User: The target is a carrier domain-containing protein from Myxococcales.

Target sequence: MIARKDAYEIVLESLKEVFAQIGTPPPESLGEQTVLVGTDAVLDSLGVVQLIVEVEQRVESTHGVSITLANDKAMSARNSPFRTVGVLADHVIATAEEAAS

Starting nanobody, numbered sequentially along the chain: QVQLQESGGGLVQPGGSLRLSCAASGDIPSDTLLGWYRQSPGKQRELVATIDSDGNAVHVYSVKGRFTISRENAKNAWYLQMNSLKPEDTGVYYCHALPRLEILSWGQGTQVTVSS

Folding the sequences together gives this model.
């Protein structure tokens, strides 16, 4: 199980890493409400995929859980689980719980 | 209406190579992410690689250095060059088109089997 605080920190650290890798300065503030997909998103679509890949790797390296965030269910969901940092952190928890079952 | 068709799968020994192709019929919006997913036996489909309209690509860590996605915009086609194949790469490979991350289009899949 991954605590919500830990999932949130993983997503934030992964997001900072993506900005560093693409060479784009991050916005002045990053938090739960930071938009990842849609209007006012801080990343383009490829950047979001890169973030997903980074989060998956960091979850595995820090918690020993192999998760797939961009699965069929997530990609077809009416409400995108990638919309904001906070929603993505919730998706990490839910996906990790499914992998542990 | 876009239809996607994969080809290039097959049986290969560990360490071998395959090149997958995806052909699209119909119009793909110019800013669509194109990619490859795979489904190993008993698992969900997982991302393998994706590429944007400028040719910038993201590969998952398990295939970095071994697989390379590419695209040929004039042909509405994209490819997955798979080198140094391992048994764990066995599965059905699907190409997909992903406008704005919220819409999926899948092909029918092509089987890749890596076995002695």
């Amino acid at each position: 199980m991954i605590a919500r605080k830990d999932a949130y920190e993983i997503v934030l650290e992964s997001l900072k890493e993506v900005f560093a890798q693409i060479g784009t300065p991050p916005p002045e503030s990053l938090g739960e409400q930071t938009v990842l997909v849609g209007t006012d998103a801080v990343l383009d679509s490829l950047g979001v995929v890169q973030l997903i890949v980074e989060v998956e790797q960091r979850v595995e390296s820090t918690h020993g859980v192999s998760i797939t965030l961009a699965n069929d269910k997530a990609m077809s969901a009416r409400n995108s689980p990638f919309r904001t940092v906070g929603v993505l952190a919730d998706h990490v928890i839910a996906t990790a719980e499914e992998a542990a079952s | 209406q876009v239809q996607l068709q994969e080809s290039g799968g097959g049986l290969v020994q560990p360490g071998g190579s395959l090149r997958l192709s995806c052909a699209a019929s119909g119009d793909i919006p110019s800013d669509t992410l194109l990619g490859w997913y795979r489904q190993s036996p008993g698992k969900q489909r997982e991302l393998v690689a994706t590429i944007d309209s400028d040719g910038n690509a993201v590969h998952v860590y398990s295939v970095k250095g071994r697989f390379t996605i590419s695209r040929e915009n004039a042909k509405n086609a994209w490819y997955l060059q798979m080198n140094s194949l391992k048994p764990e790469d066995t599965g059905v490979y699907y190409c997909h088109a992903l406008p704005r991350l919220e819409i999926l289009s899948w092909g029918q899949g092509t089987q890749v089997t890596v076995s002695s």

Every structure and binding effect here is computed rather than measured.

Is L101M with E102R favourable for binding? In the binder's CDR3, Leu101 packs against target Ser45 and Val48, while Glu102 has no steady contact.

Advisor: No, it is predicted to be strongly unfavourable. The pose shifts, Met101 exchanges target Val48 for Val49, and Arg102 only grazes target Met75, Ala77, Arg78 and Ser80. These contacts don't reveal which substitution is responsible. The starting design remains the current lead.

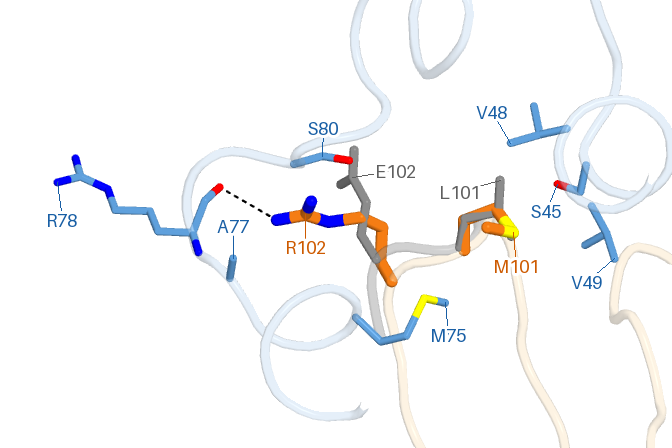
L101M and E102R near target Ser45, Val48, Val49 and Met75, with old side chains gray, new ones orange and target residues blue. Throughout, dashed lines are the polar contacts of just the one model drawn; the text goes by what most predictions agree on, which may be fewer bonds.

User: Predict how L33Q, N56E, A57S and E102L affect complex formation. Leu33 in CDR1 rests on target Ser45 and Leu46, Asn56 and Ala57 in CDR2 brush Leu46, and Glu102 has no regular partner.

Advisor: Complex formation is predicted to be strongly disfavoured, with no reliable binding arrangement. Polar glutamine may suit target Leu46 poorly, though any of the substitutions could contribute.

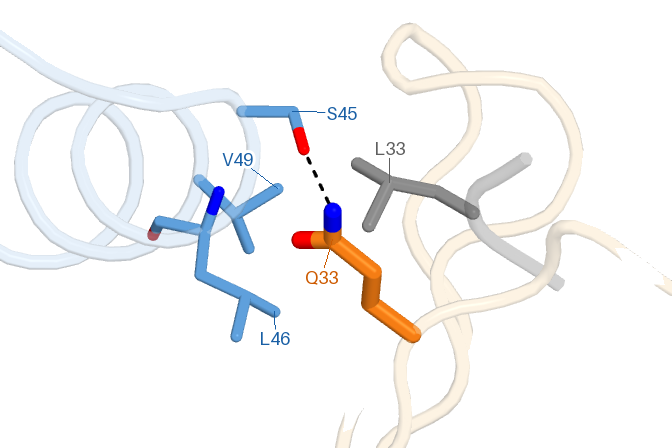
L33Q with target Ser45, Leu46 and Val49.

User: Is a variant with L33I, N56Y, V58A and L101V stronger, weaker or unchanged? Val58 in CDR2 lies against target Leu46, Val49, Gln50 and Val53. Leu33 touches target Ser45 and Leu46, Asn56 grazes Leu46, and Leu101 meets Ser45 and Val48.

Advisor: Much weaker, by prediction, and its placement is uncertain. Shortening binder residues 58 and 101 plausibly removes nonpolar surface that covers the target's helix.

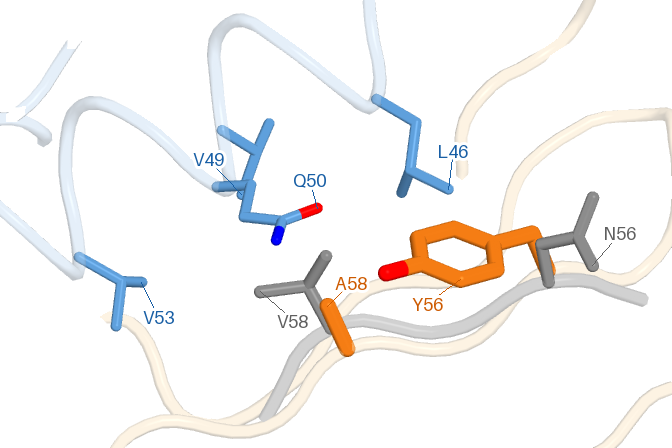
V58A and N56Y, overlaid on the earlier design's pose, with target Leu46, Val49, Gln50 and Val53.

User: Would D52T, V58I and L101I help? Asp52 in CDR2 contacts target Leu46, Val58 spans Leu46, Val49, Gln50 and Val53, and Leu101 touches Ser45 and Val48.

Advisor: No, they are predicted to harm binding greatly, leaving no dependable pose. The substitutions are modest, so perhaps one of these sites is sensitive to shape.

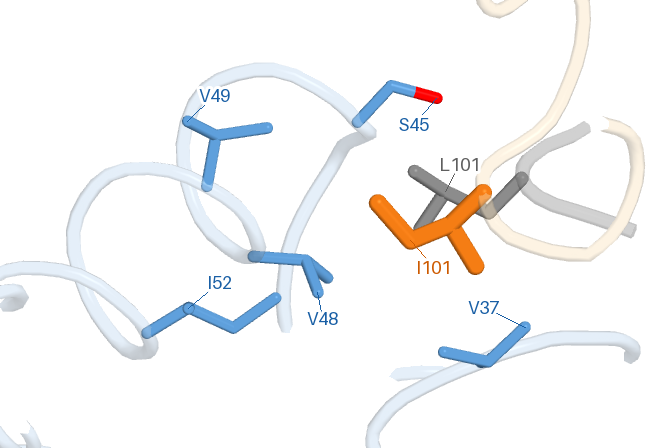
L101I with target Val37, Ser45, Val48 and Val49.

User: What do L98M, R100D and E102L in CDR3 do to complex formation? Leu98 packs against target Met75, Arg100 skims Ser45, and Glu102 has no lasting contact.

Advisor: It is predicted to be favoured, and this variant becomes the current lead. Met98 lightly touches target Val49 and Met75, Asp100 still skims Ser45, and Leu102 brushes Met75. Leucine may suit that nonpolar neighbour better than glutamate, but such faint contacts explain little.

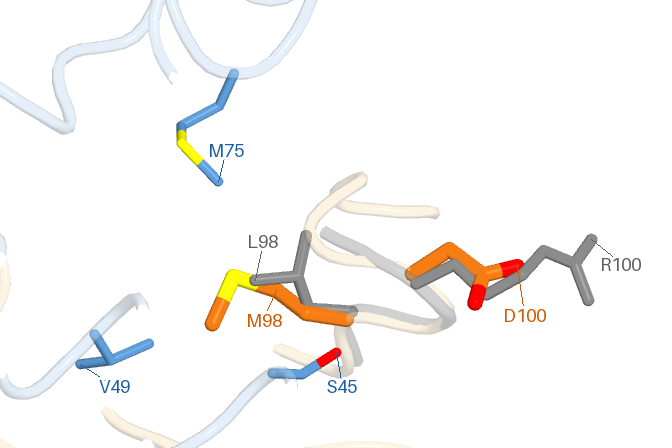
L98M and R100D with target Ser45, Val49 and Met75.

User: Sort D52N with L101M as stronger, weaker or no change. Asp52 contacts target Leu46, and Leu101 now rests on target Val37, Ser45 and Val48.

Advisor: Essentially no change is predicted, so the lead stays. Asn52 keeps target Leu46, suggesting that the charge is dispensable when size is preserved. Met101 keeps leucine's partners and adds target Val49 without evident benefit.

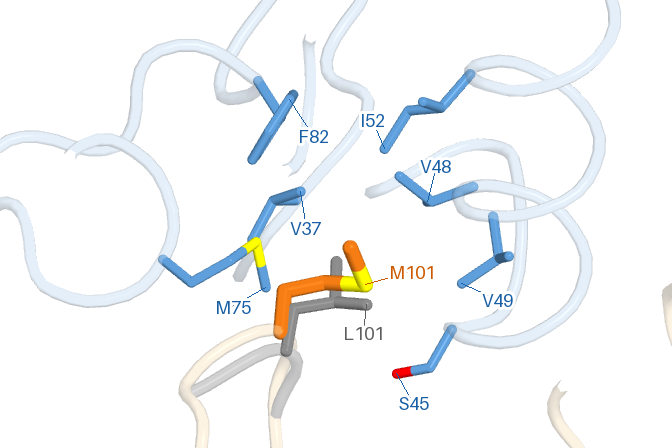
L101M with target Val37, Ser45, Val48, Val49 and Met75.

User: Are P99R and L101I favourable? Pro99 in CDR3 has no steady contact, and Leu101 sits on target Val37, Ser45 and Val48.

Advisor: Yes, the prediction is favourable, and both carry forward into the current lead. Ile101 additionally reaches target Met75 and Phe82. Binder Leu102 settles against target Ser76, and binder Ile103 forms a backbone-to-backbone hydrogen bond with Met75. Arg99 finds no steady partner, but replacing proline may let the loop seat better. Neither substitution can take sole credit.

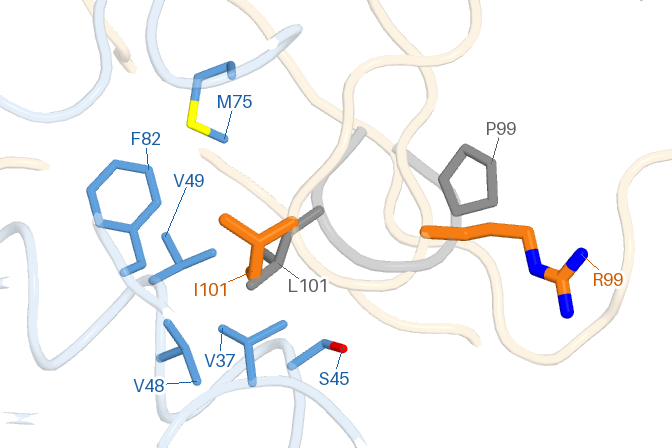
L101I and P99R with target Val37, Val48, Met75 and Phe82.

User: Predict complex formation with D52N, A57T, I101L and L102R. Asp52 contacts target Leu46 and Ala57 grazes it. Ile101 touches target Val37, Ser45, Val48, Met75 and Phe82, and Leu102 meets Ser76.

Advisor: It is predicted to be about unaffected, and the lead is kept. Asn52, Thr57 and Leu101 retain their predecessors' contacts, so reaching target Phe82 doesn't require isoleucine. Arg102 hydrogen-bonds to the backbone of target Ala77 and Arg78, perhaps compensating for the lost packing.

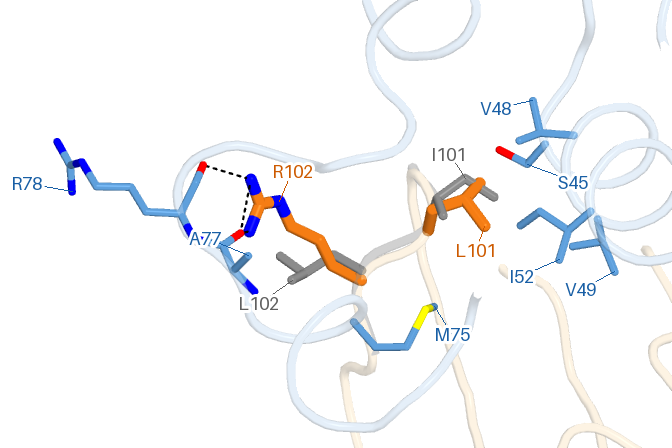
I101L and L102R with target Val48, Met75, Ala77 and Arg78.

User: Which bin fits S53Y, D54N, L102I and L104I: stronger, weaker or no change? Leu102 lies against target Ser76. Ser53 and Asp54 in CDR2 and Leu104 in CDR3 have no steady contacts in the current lead.

Advisor: A stronger binder is predicted, and this variant becomes the current lead. Ile102 only brushes target Met75, Ser76 and Ala77, and the other new residues make no consistent contact. The contacts don't explain the gain.

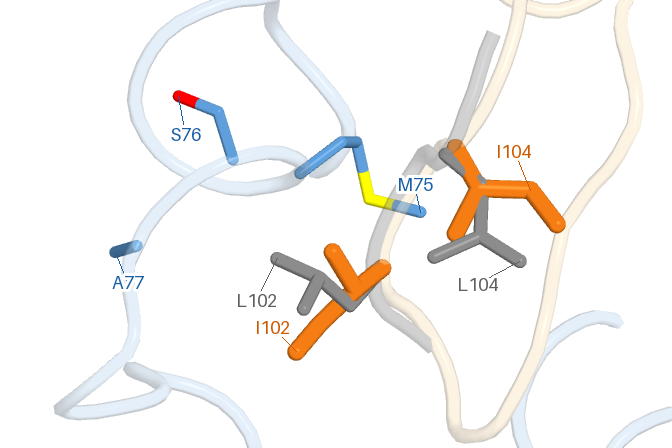
L102I and L104I with target Met75, Ser76 and Ala77.

User: Is T50K with V58I good for binding? In CDR2, Thr50 packs against target Leu46 and Val49, and Val58 covers both plus Gln50 and Val53.

Advisor: No, it is predicted to be very unfavourable, with no trustworthy pose. A long, charged lysine probably fits badly against those nonpolar residues. V58I also appeared in an earlier variant with a large predicted loss, so it is suspect too.

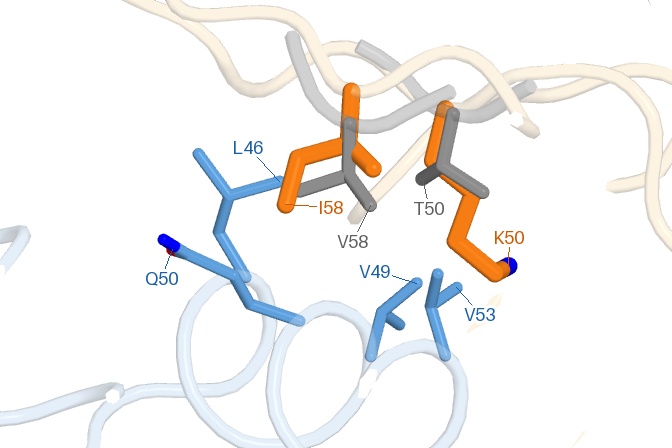
V58I and T50K with target Leu46, Val49, Gln50 and Val53.

User: How does the complex fare with L33M, D52Y and V58T? All three original residues touch target Leu46. Leu33 also meets target Ser45, and Val58 meets Val49, Gln50 and Val53.

Advisor: Its formation is predicted to be strongly disfavoured, and no clear arrangement emerges. Tyrosine may crowd target Leu46, while threonine puts a hydroxyl where valine offered a methyl group to a largely nonpolar patch.

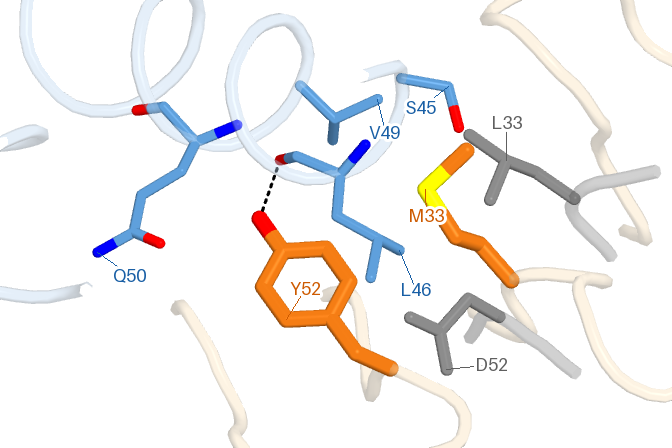
L33M and D52Y with target Ser45, Leu46, Val49 and Gln50.

User: Stronger, weaker or unchanged with L33M, T50S, I101V and I102V? Leu33 contacts target Ser45 and Leu46, and Thr50 contacts Leu46 and Val49. Ile101 touches target Val37, Ser45, Val48, Met75 and Phe82, while Ile102 skims Met75, Ser76 and Ala77.

Advisor: Weaker, according to the prediction. Met33 adds target Val49 and Val101 keeps its partners, but Ser50 only grazes its neighbours and Val102 brushes just Met75. Binder Asp52 also loses target Leu46. Trimming several side chains probably loosens the fit.

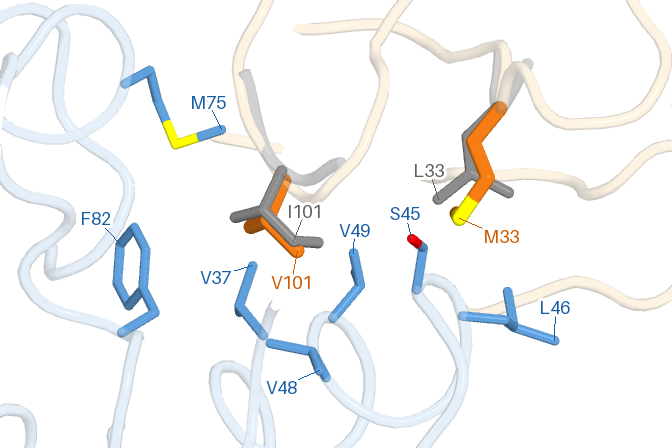
I101V and L33M with target Ser45, Leu46, Val48 and Met75.

User: Are L33R, D52W, V58S and D100S favourable? Leu33, Asp52 and Val58 surround target Leu46, with Leu33 also on Ser45 and Val58 on Val49, Gln50 and Val53. Asp100 grazes target Val37 and Ser45.

Advisor: No, a large loss is predicted, and the binder cannot be placed with confidence. Charge, bulk and a small polar group arrive together around target Leu46, likely disrupting its nonpolar packing.

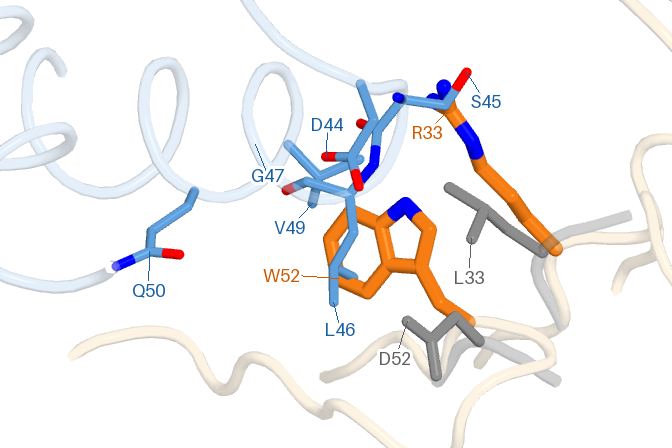
L33R and D52W, overlaid on the earlier design's pose, with target Asp44, Ser45, Leu46 and Val49.

User: Predict the effect of D52F, I101V and I102F on complex formation. Asp52 rests on target Leu46, Ile101 on Val37, Ser45, Val48, Met75 and Phe82, and Ile102 lightly on Met75, Ser76 and Ala77.

Advisor: It is predicted to be heavily disfavoured. Phe102 packs against target Ser76 and binder Gln44 gains target Asn71, but Val101 loses Ser45. Phe52 hardly reaches target Leu46, and binder Thr50 loses it, suggesting that a ring at 52 disturbs this cluster.

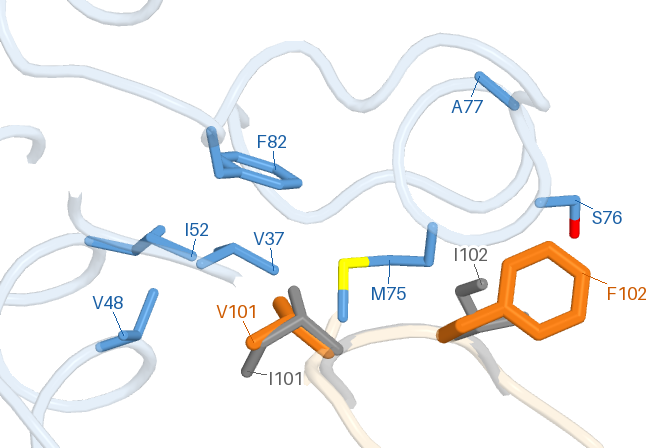
I101V and I102F with target Val48, Met75, Ser76 and Phe82.

User: Sort L33T, T50I and D100F as stronger, weaker or no change. Leu33 touches target Ser45 and Leu46, Thr50 touches Leu46 and Val49, and Asp100 skims Val37 and Ser45.

Advisor: A much weaker binder is predicted. Ile50 and Phe100 keep the old contacts, and binder Gln44 gains a hydrogen bond to target Asn71. However, Thr33 only grazes target Ser45, and both it and binder Asp52 lose Leu46. Uncovering that leucine is a plausible cause.

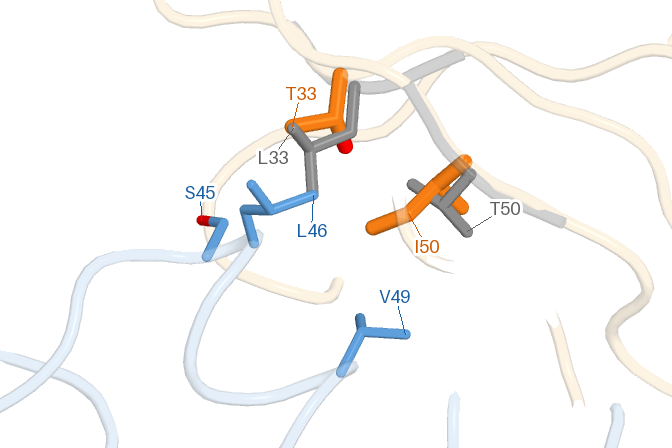
T50I and L33T with target Ser45, Leu46 and Val49.

User: Would T50H, N56R and I103V favour binding? Thr50 contacts target Leu46 and Val49, and Asn56 brushes Leu46. Ile103 packs against target Met75 and hydrogen-bonds to its backbone.

Advisor: No, they are predicted to be unfavourable. Arg56 forms a salt bridge with target Asp44 and Val103 preserves both Met75 interactions, but His50 keeps only Val49. Binder Tyr37 loses its hydrogen bond to target Ala70, binder Arg45 its packing on target Asp72, and Ile101 its contact with target Ser45. The new salt bridge apparently cannot offset these losses.

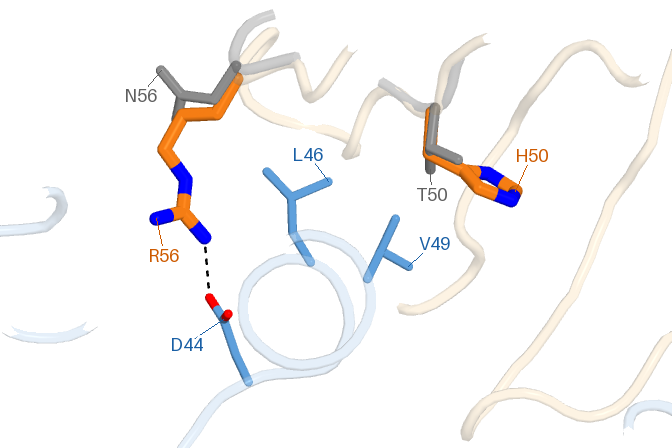
T50H and N56R with target Asp44, Leu46 and Val49.

User: What happens to complex formation with H59M, D100N and I101L? His59 in CDR2 grazes target Val53, and Asp100 grazes Val37 and Ser45. Ile101 contacts target Val37, Ser45, Val48, Met75 and Phe82.

Advisor: It is predicted to stay about the same, so the lead is retained. Met59 and Asn100 remain peripheral. Leu101 loses target Met75 and Phe82, and binder Thr50 loses Val49, yet the cost is not apparent. Leucine again seems an adequate fit at 101.

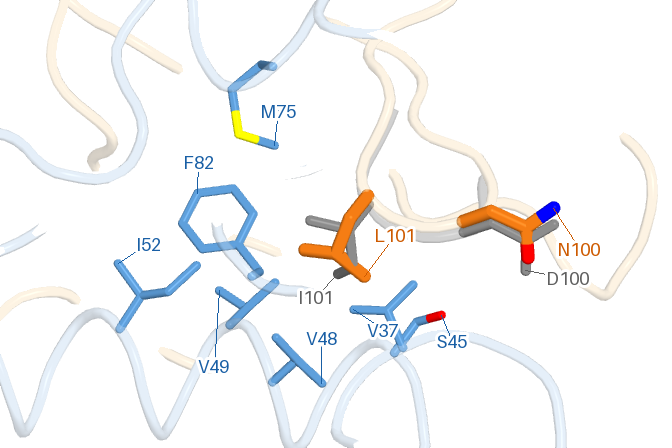
I101L and D100N with target Val37, Ser45, Val48 and Met75.

User: Which design is best overall, and what does this target want from a binder?

Advisor: The best carries S53Y, D54N, L98M, P99R, R100D, L101I, E102I and L104I. It is predicted to bind far better than the start, with a confidently modelled interface.

Final sequence: QVQLQESGGGLVQPGGSLRLSCAASGDIPSDTLLGWYRQSPGKQRELVATIDYNGNAVHVYSVKGRFTISRENAKNAWYLQMNSLKPEDTGVYYCHAMRDIIIISWGQGTQVTVSS

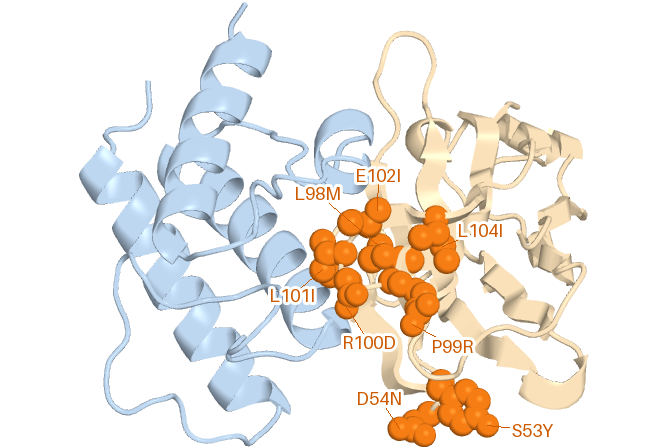
The whole final complex, with the target pale blue, the binder pale orange and side chains that differ from the start as orange spheres.

The predictions favour keeping binder Leu33, Thr50 and Val58 around target Leu46 and Val49. Every variant altering one fares worse, although none changes it alone. Binder position 52 appears to suit compact aspartate or asparagine.

In CDR3, they favour a medium-sized nonpolar residue at 101, with isoleucine reaching target Val37, Ser45, Val48, Met75 and Phe82. Binder Met98 and Ile103 pack against target Met75, and Ile103 adds a backbone hydrogen bond. Position 102 appears more permissive.

The framework supplies polar contacts, never directly varied: binder Tyr37 hydrogen-bonds to the backbone of target Ala70, binder Tyr61 to target Glu54, and binder Arg45 forms a salt bridge with target Asp72.

The predictions argue against polar or charged replacements at binder 33, 50 and 58, aromatic rings at 52 and valine at 101. Even isoleucine at 58 appears only in variants with large predicted losses.